# A nanobody against a bacterial TfoX C-terminal domain

A glutamate sits at the centre of this site, its charge flanked by a phenylalanine, a valine and an isoleucine. It belongs to the target, a bacterial TfoX C-terminal domain-containing protein, shown here as what may be a single domain. The binder is a nanobody of 126 residues. Every structure and binding effect described is computed, and nothing has been measured.

Target sequence: MKQNRKLIELRNIGKKIAVRLNEVGIFSENELRVIGPAEAHRMIKKKYANEVLPVCYYLYSFEGALKDKHWNEIDENRKRELRNQIS

Starting nanobody: QVQLVESGGGLVQPGGSLRLSCAASGSISKILLMGWYRQAPGKQRELVAHIYSDGEIYYADSVKGRFTISRDNAKNTVYLQMNSLKPEDTAVYYCNEITRRPGESSYGTGPTRLSWGQGTQVTVSS

Here is the predicted structure of the unmutated complex.
Amino acid sequence: MKQNRKLIELRNIGKKIAVRLNEVGIFSENELRVIGPAEAHRMIKKKYANEVLPVCYYLYSFEGALKDKHWNEIDENRKRELRNQIS
Amino acid sequence: QVQLVESGGGLVQPGGSLRLSCAASGSISKILLMGWYRQAPGKQRELVAHIYSDGEIYYADSVKGRFTISRDNAKNTVYLQMNSLKPEDTAVYYCNEITRRPGESSYGTGPTRLSWGQGTQVTVSS
Repeated sequence: MKQNRKLIELRNIGKKIAVRLNEVGIFSENELRVIGPAEAHRMIKKKYANEVLPVCYYLYSFEGALKDKHWNEIDENRKRELRNQIS
Repeated sequence: QVQLVESGGGLVQPGGSLRLSCAASGSISKILLMGWYRQAPGKQRELVAHIYSDGEIYYADSVKGRFTISRDNAKNTVYLQMNSLKPEDTAVYYCNEITRRPGESSYGTGPTRLSWGQGTQVTVSS
């Protein structure tokens, strides 16, 4: 089923993060799902190259948002997998 | 490398129709998702419709039954047929495209690219 909630309605996604997703051209859950957590993180990091982007507020939060889980509930093996995708 | 060009916008009376086109050029990548968005003055850009590579379609509630998204794969073109237009449909309409670049070894996890067009103005006014 193709559900398309507003970004701010997704778990883990607050106003700041939703704005940053918008700034890189991502405006919907469907787009975030197709682009994927790692590429979304890289797109924001490219725009904010001089800022430290904590993986828990970006990478893991995007994964959790798409799976309806709080970011700290993501399995450690999956977290490692995600980190490898952005290194 | 992918360029998207929207066309077909214009001025139309309430109840009228317009057909928007968005032509993609320069792409060899696999198309995953194509879509239409709109942005009215002073408002945030909002999703109108998506069409996925498998043909599945999503419409925003505000346009269901009035707008139809379709694509012509041979021309790499996506269309938006807009019927029963209302003043609230007035906006700049943008198309976008998400593609996957060649070279991915793992299924479904390769790099993606998001591309946007420059927009076309639709004005619905009596």

Numbering runs sequentially along each chain and follows no antibody scheme. All swaps are in the binder, and each trial is made from and compared with the current lead.

That central glutamate is target Glu31. At the start, binder Tyr37 and Asn96 hydrogen bond to it, while Leu33, His50 and Ile98 pack against it.

## The surface around target Glu31 and Val34

Trial 1 combines Y52Q, T112W and L114T. In CDR2, Tyr52 packs on target Lys2, Asn30 and Val34 and hydrogen bonds to Asn30. In CDR3, Thr112 rests on target Ile35 and bonds to its backbone, while Leu114 covers target Gly25 and Met43. The predicted effect is strongly negative, and the model cannot place the binder reliably. Tryptophan may be too bulky at 112, though three contacts change at once.

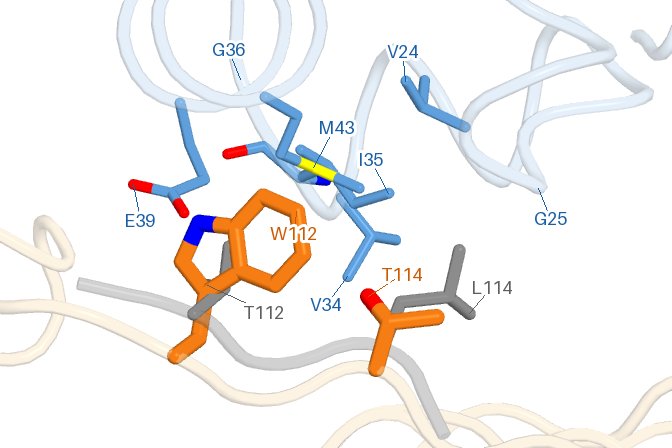
T112W and L114T on the earlier pose near target Gly25, Ile35 and Met43, with old side chains gray, new ones orange and target residues blue. The close-ups each come from a single predicted structure, whose polar contacts are dashed; the text follows the consensus of the predictions, so the two can differ.

Trial 2 makes L32F, L33S, I98E and L114F. Between them, Leu32, Leu33 and Ile98 cover target Glu31, Val34 and Ile35, and Leu114 lies on target Gly25 and Met43. Predicted affinity falls sharply, with no dependable pose. Serine offers less nonpolar surface, and Glu98 would plausibly repel target Glu31.

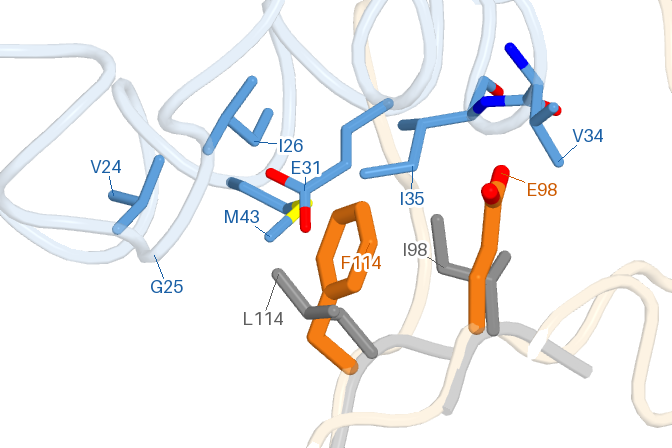
L114F and I98E on the earlier pose, near target Gly25, Glu31, Ile35 and Met43.

Trial 3 brings L32V, D54L and E56N. Leu32 touches target Val34, Asp54 has no steady partner, and Glu56 forms a salt bridge with target Lys2. The variant is a much poorer predicted binder, and its position is uncertain. Shortening one contact and neutralizing another could both contribute.

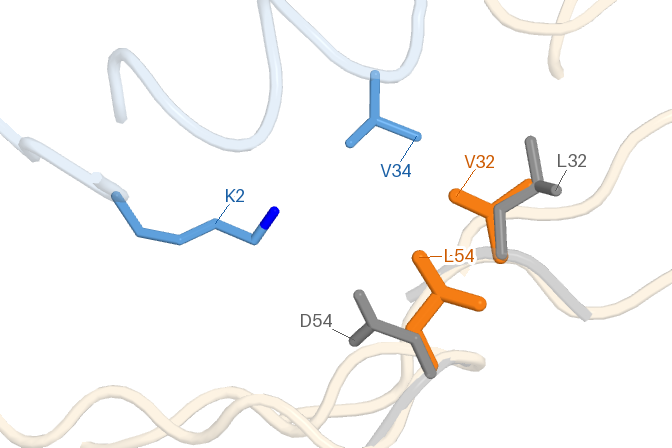
L32V and D54L on the earlier pose, with target Lys2 and Val34.

Trial 4 is L114M alone, replacing the leucine over target Gly25 and Met43. It is predicted to be strongly deleterious. No trustworthy pose emerges, so contacts cannot explain why such a conservative swap costs so much.

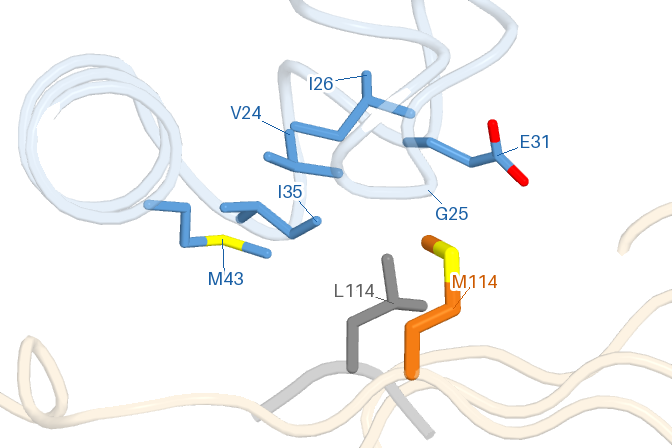
L114M near target Gly25, Ile35 and Met43.

## Target Asn30 and Ile35

Trial 5 introduces L33V, Y52L, G108T and T112V. Leu33 packs on target Glu31 and Val34, Tyr52 on target Lys2, Asn30 and Val34, and Thr112 on target Ile35. Gly108 has no steady contact. The predicted effect is positive, and this becomes the current lead.

The binder shifts. Val33 keeps only target Val34, Leu52 keeps only target Asn30, and Thr108 grazes target Ile35. Val112 packs on that isoleucine and makes a backbone hydrogen bond to target Glu39. Binder His50 now bonds to target Asn30, and Arg100 to the backbone of target Val34. In exchange, Tyr37 loses its bond to target Ser28 and its packing on Glu31, and Asn96 loses its bond to that glutamate. Valine resembles threonine without the hydroxyl and may suit this nonpolar spot, but the four swaps share the credit.

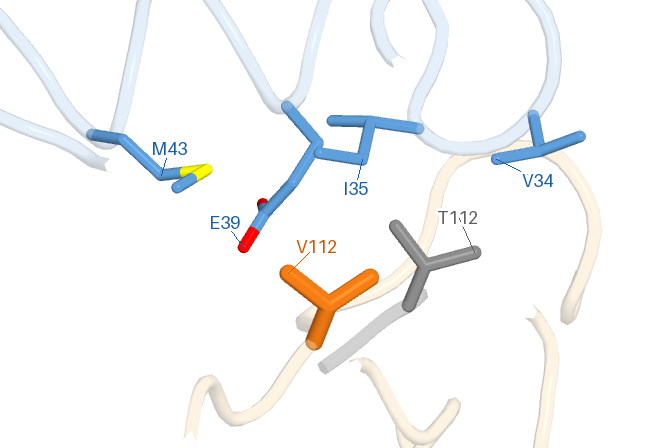
T112V among target Val34, Ile35, Glu39 and Met43.

Trial 6 tests L32H, L52V and R100T. Leu32 touches target Val34, Leu52 touches target Asn30, and Arg100 bonds to the backbone of target Val34. Predicted affinity drops steeply, and no reliable complex forms in the model. Threonine is probably too short to replace arginine's bond, and histidine is a more polar neighbor for a valine.

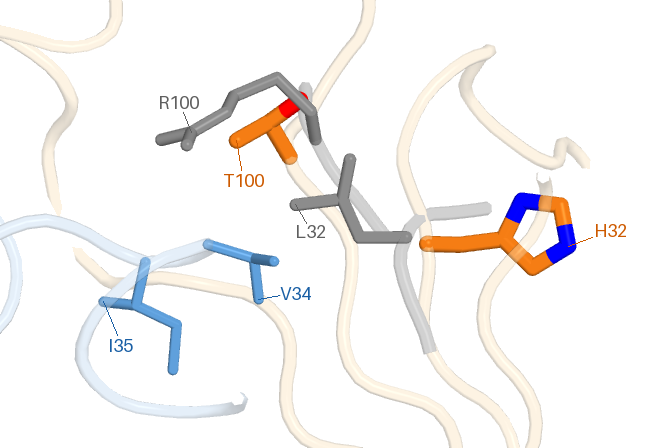
R100T and L32H on the earlier pose, beside target Val34 and Ile35.

Trial 7 groups L52Q, E56H, I98T and V112I. Leu52 packs on target Asn30, which Glu56 only brushes. Ile98 covers target Glu31 and Ile35, and Val112 meets target Ile35 and Glu39. The set is predicted to be highly deleterious and leaves the pose unresolved. A smaller, more polar residue at 98 may cover the target's isoleucine less well.

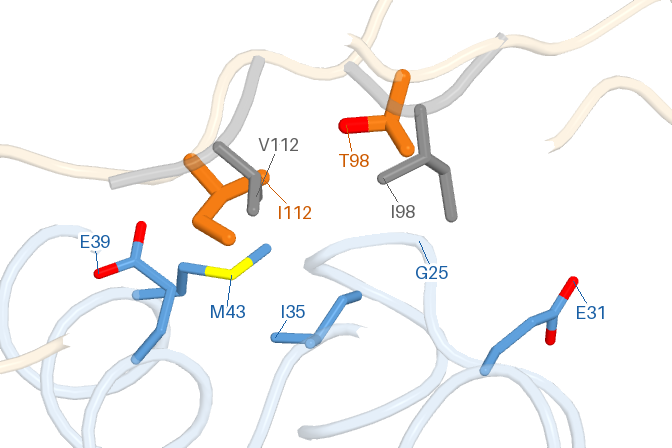
V112I and I98T on the earlier pose, near target Glu31, Ile35 and Glu39.

## CDR3 along target Arg42, Arg78 and Gln85

Trial 8 is the single swap T109G. Thr109 packs on target Gln85 and makes a backbone hydrogen bond to target Arg42. Predicted affinity rises greatly, making this the current lead. Gly109 keeps the bond to target Arg42, and the gains appear elsewhere: Tyr107 bonds through its backbone to target Arg78, Arg100 adds a bond to the backbone of target Ile35, and Tyr37 packs on target Glu31 again. Removing the side chain probably lets the loop settle closer to the helices.

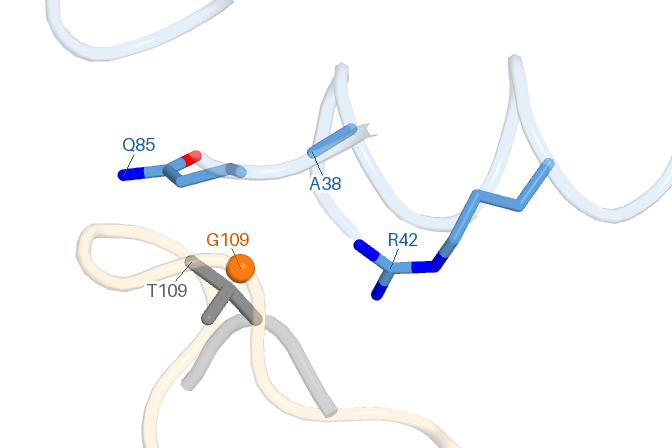
T109G beside target Ala38, Arg42 and Gln85.

Trial 9 applies S106G, Y107S, G109F and P111L. Ser106 skims target residues 33 to 36, and Pro111 skims target Glu39 and Arg42. Tyr107 packs on target Arg78 and makes backbone bonds to it and Gln85, while Gly109 bonds to target Arg42. The result is a far poorer predicted binder. The pose moves, positions 106 and 107 lose steady contact, and Phe109 only grazes the target. Leu111 finds target Val34 and a few contacts form elsewhere, but Arg100 loses both its bonds. This fits a need for little bulk at 109, without isolating it.

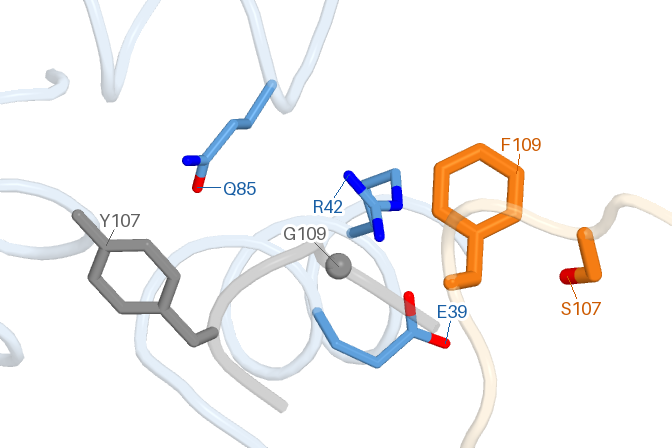
Y107S and G109F near target Glu39, Arg42 and Gln85, with the old binder laid onto the new pose.

Trial 10 makes R100E, S106T, Y107F and L114Q. Arg100 bonds to the backbone of target Val34 and Ile35, where Ser106 also brushes. Tyr107 lies on target Arg78, and Leu114 on target Gly25 and Met43. The predicted effect is very negative, with no credible placement. Glutamate cannot donate hydrogen bonds to backbone carbonyls as arginine can, which is one likely cost.

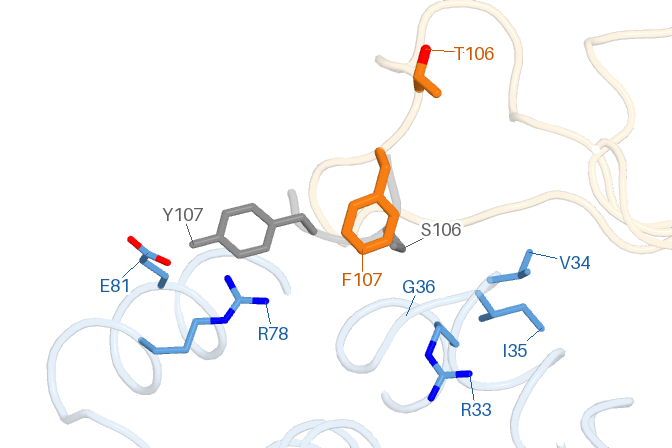
Y107F and S106T on the earlier pose, near target Arg33, Arg78 and Glu81.

Trial 11 combines L52Y, S106R, G110S and P111K. All four old residues make only glancing contact: Leu52 with target Asn30, Ser106 with target residues 33 to 36, and Gly110 and Pro111 around target Glu39 and Arg42. Predicted affinity falls a long way, and the pose is undetermined. The new positive charges may sit badly near the target's arginines, or replacing glycine and proline may reshape the loop.

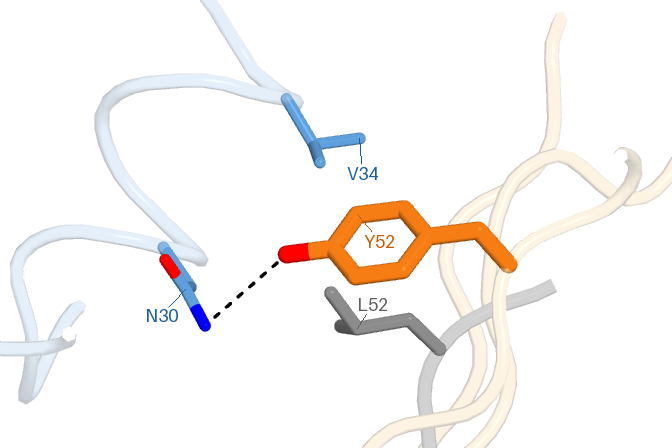
L52Y beside target Asn30 and Val34.

## The Gly25 and Met43 patch and the surrounding loops

Trial 12 returns to L114M alone, with Leu114 still on target Gly25 and Met43. This time it is predicted to be neutral, and the current lead stands. Met114 packs on target Gly25 only. The contrast with trial 4 suggests that a better anchored CDR3 tolerates the swap.

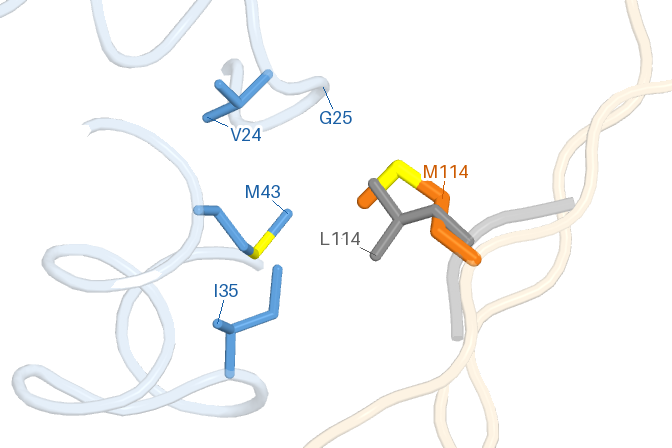
L114M near target Val24, Gly25, Ile35 and Met43.

Trial 13 uses H50Y, S106L and Y107M. His50 bonds to target Asn30 and packs on it and Glu31. Ser106 skims target residues 33 to 36, and Tyr107 engages target Arg78 and Gln85. Together they are predicted to be severely deleterious. Tyr50 still packs on target Glu31 but trades Asn30 for bonds to Asn4 and Ser28. Leu106 adds nothing, Met107 holds only target Gln85, and Val33 leaves target Val34. The new bonds apparently do not repay those losses.

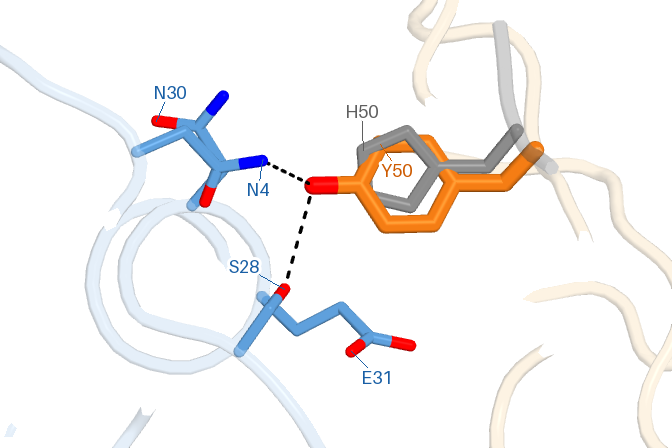
H50Y among target Asn4, Ser28, Asn30 and Glu31.

Trial 14 brings K30S, E104Y, S106P and L114R. Binder Lys30 and Glu104 have no steady contacts, Ser106 has only light ones, and Leu114 covers target Gly25 and Met43. This is a much poorer predicted binder. The first three positions touch no more than before, while Arg114 merely grazes target Gly25. Tyr37 and His50 stop packing on target Glu31. A charged side chain probably suits the nonpolar patch badly.

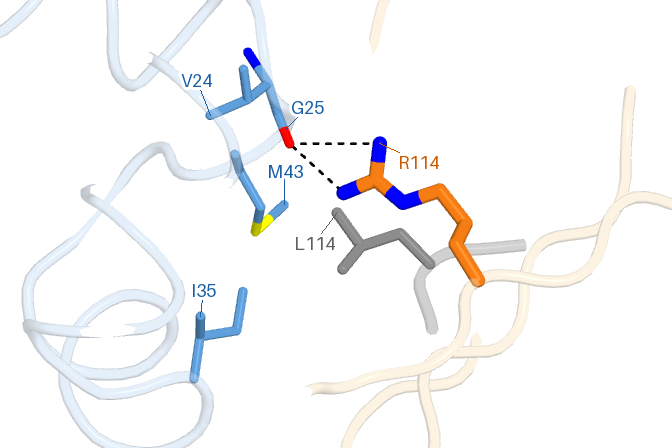
L114R near target Gly25, Ile35 and Met43.

Trial 15 makes V33L, P102E and L114M. Val33 packs on target Val34, Pro102 has no steady partner, and Leu114 covers target Gly25 and Met43. The combination is predicted to be beneficial and becomes the current lead. The restored Leu33 packs on target Glu31, Met114 covers both of leucine's partners, and Glu102 makes no steady contact. His50 gains a bond to target Glu31, and the backbones of Thr108 and Gly109 bond to target Gln85. Since L114M alone is neutral on the same parent, the gain probably needs at least one of the other swaps.

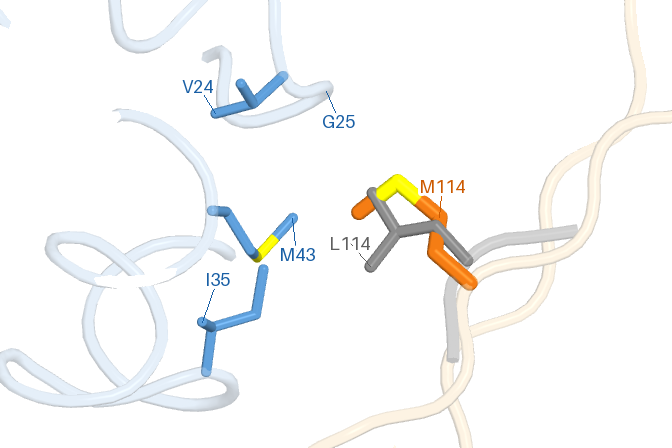
L114M with target Val24, Gly25, Ile35 and Met43.

Trial 16 tests S29F, E56S, E104L and S106P. Binder Ser29 and Glu104 have no steady contacts, Glu56 brushes target Asn30, and Ser106 skims target residues 33 to 37. Predicted affinity falls, and the current lead stays. None of the new residues holds a contact. Ile98 gains target Val34, but Arg100 loses both its bonds and Tyr107 its bond to target Arg78. The swaps may disturb the shape of CDR3 from its periphery.

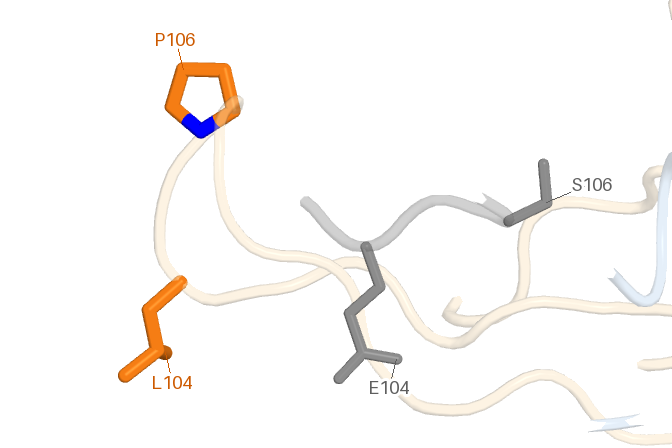
S106P and E104L, with the old binder laid onto the new pose and no target residue close enough to draw.

## The whole interface

The best design comes from trial 15. It is a far better predicted binder than the start, with a confidently modelled interface, and carries Y52L, P102E, G108T, T109G, T112V and L114M.

Final nanobody: QVQLVESGGGLVQPGGSLRLSCAASGSISKILLMGWYRQAPGKQRELVAHILSDGEIYYADSVKGRFTISRDNAKNTVYLQMNSLKPEDTAVYYCNEITRREGESSYTGGPVRMSWGQGTQVTVSS

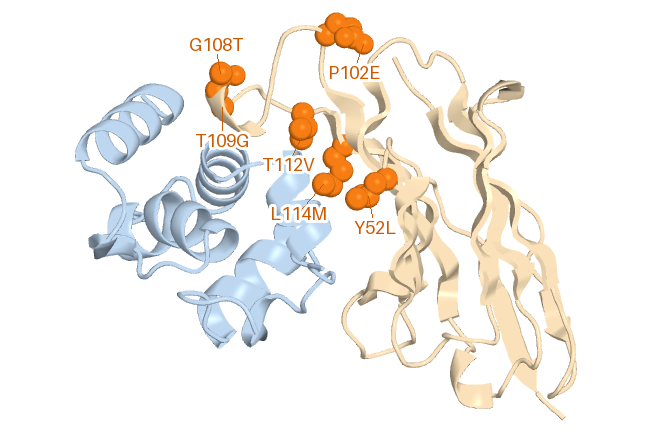
The final complex, with the target pale blue, the binder pale orange and side chains that differ from the start as orange spheres.

The predictions favor hydrogen-bonding partners for target Asn30 and Glu31, supplied by binder His50 and Tyr37, with Leu33 and Leu52 packing alongside. Target Val34 and Ile35 take aliphatic cover from Leu32, Ile98 and Val112, plus a long donor, Arg100, for their backbone. Framework Arg45, Tyr37 and Trp116 enclose target Phe27, though no swap tests them. Leucine or, depending on context, methionine at binder position 114 suits target Gly25 and Met43.

Binder residues 107 to 109 hold target Arg42, Arg78 and Gln85 through backbone bonds, with Tyr107 also packing on the second arginine. Glycine at 109 is the only predicted gain traced to a single swap.

The predictions argue against bulk at 109 or 112, polar residues at 98 or 114, and replacing His50, Arg100 or Tyr107. Every variant that changes Ser106 also fares worse, despite its light contact. These cautions rest largely on combined swaps, so each is less certain than the preference for Gly109.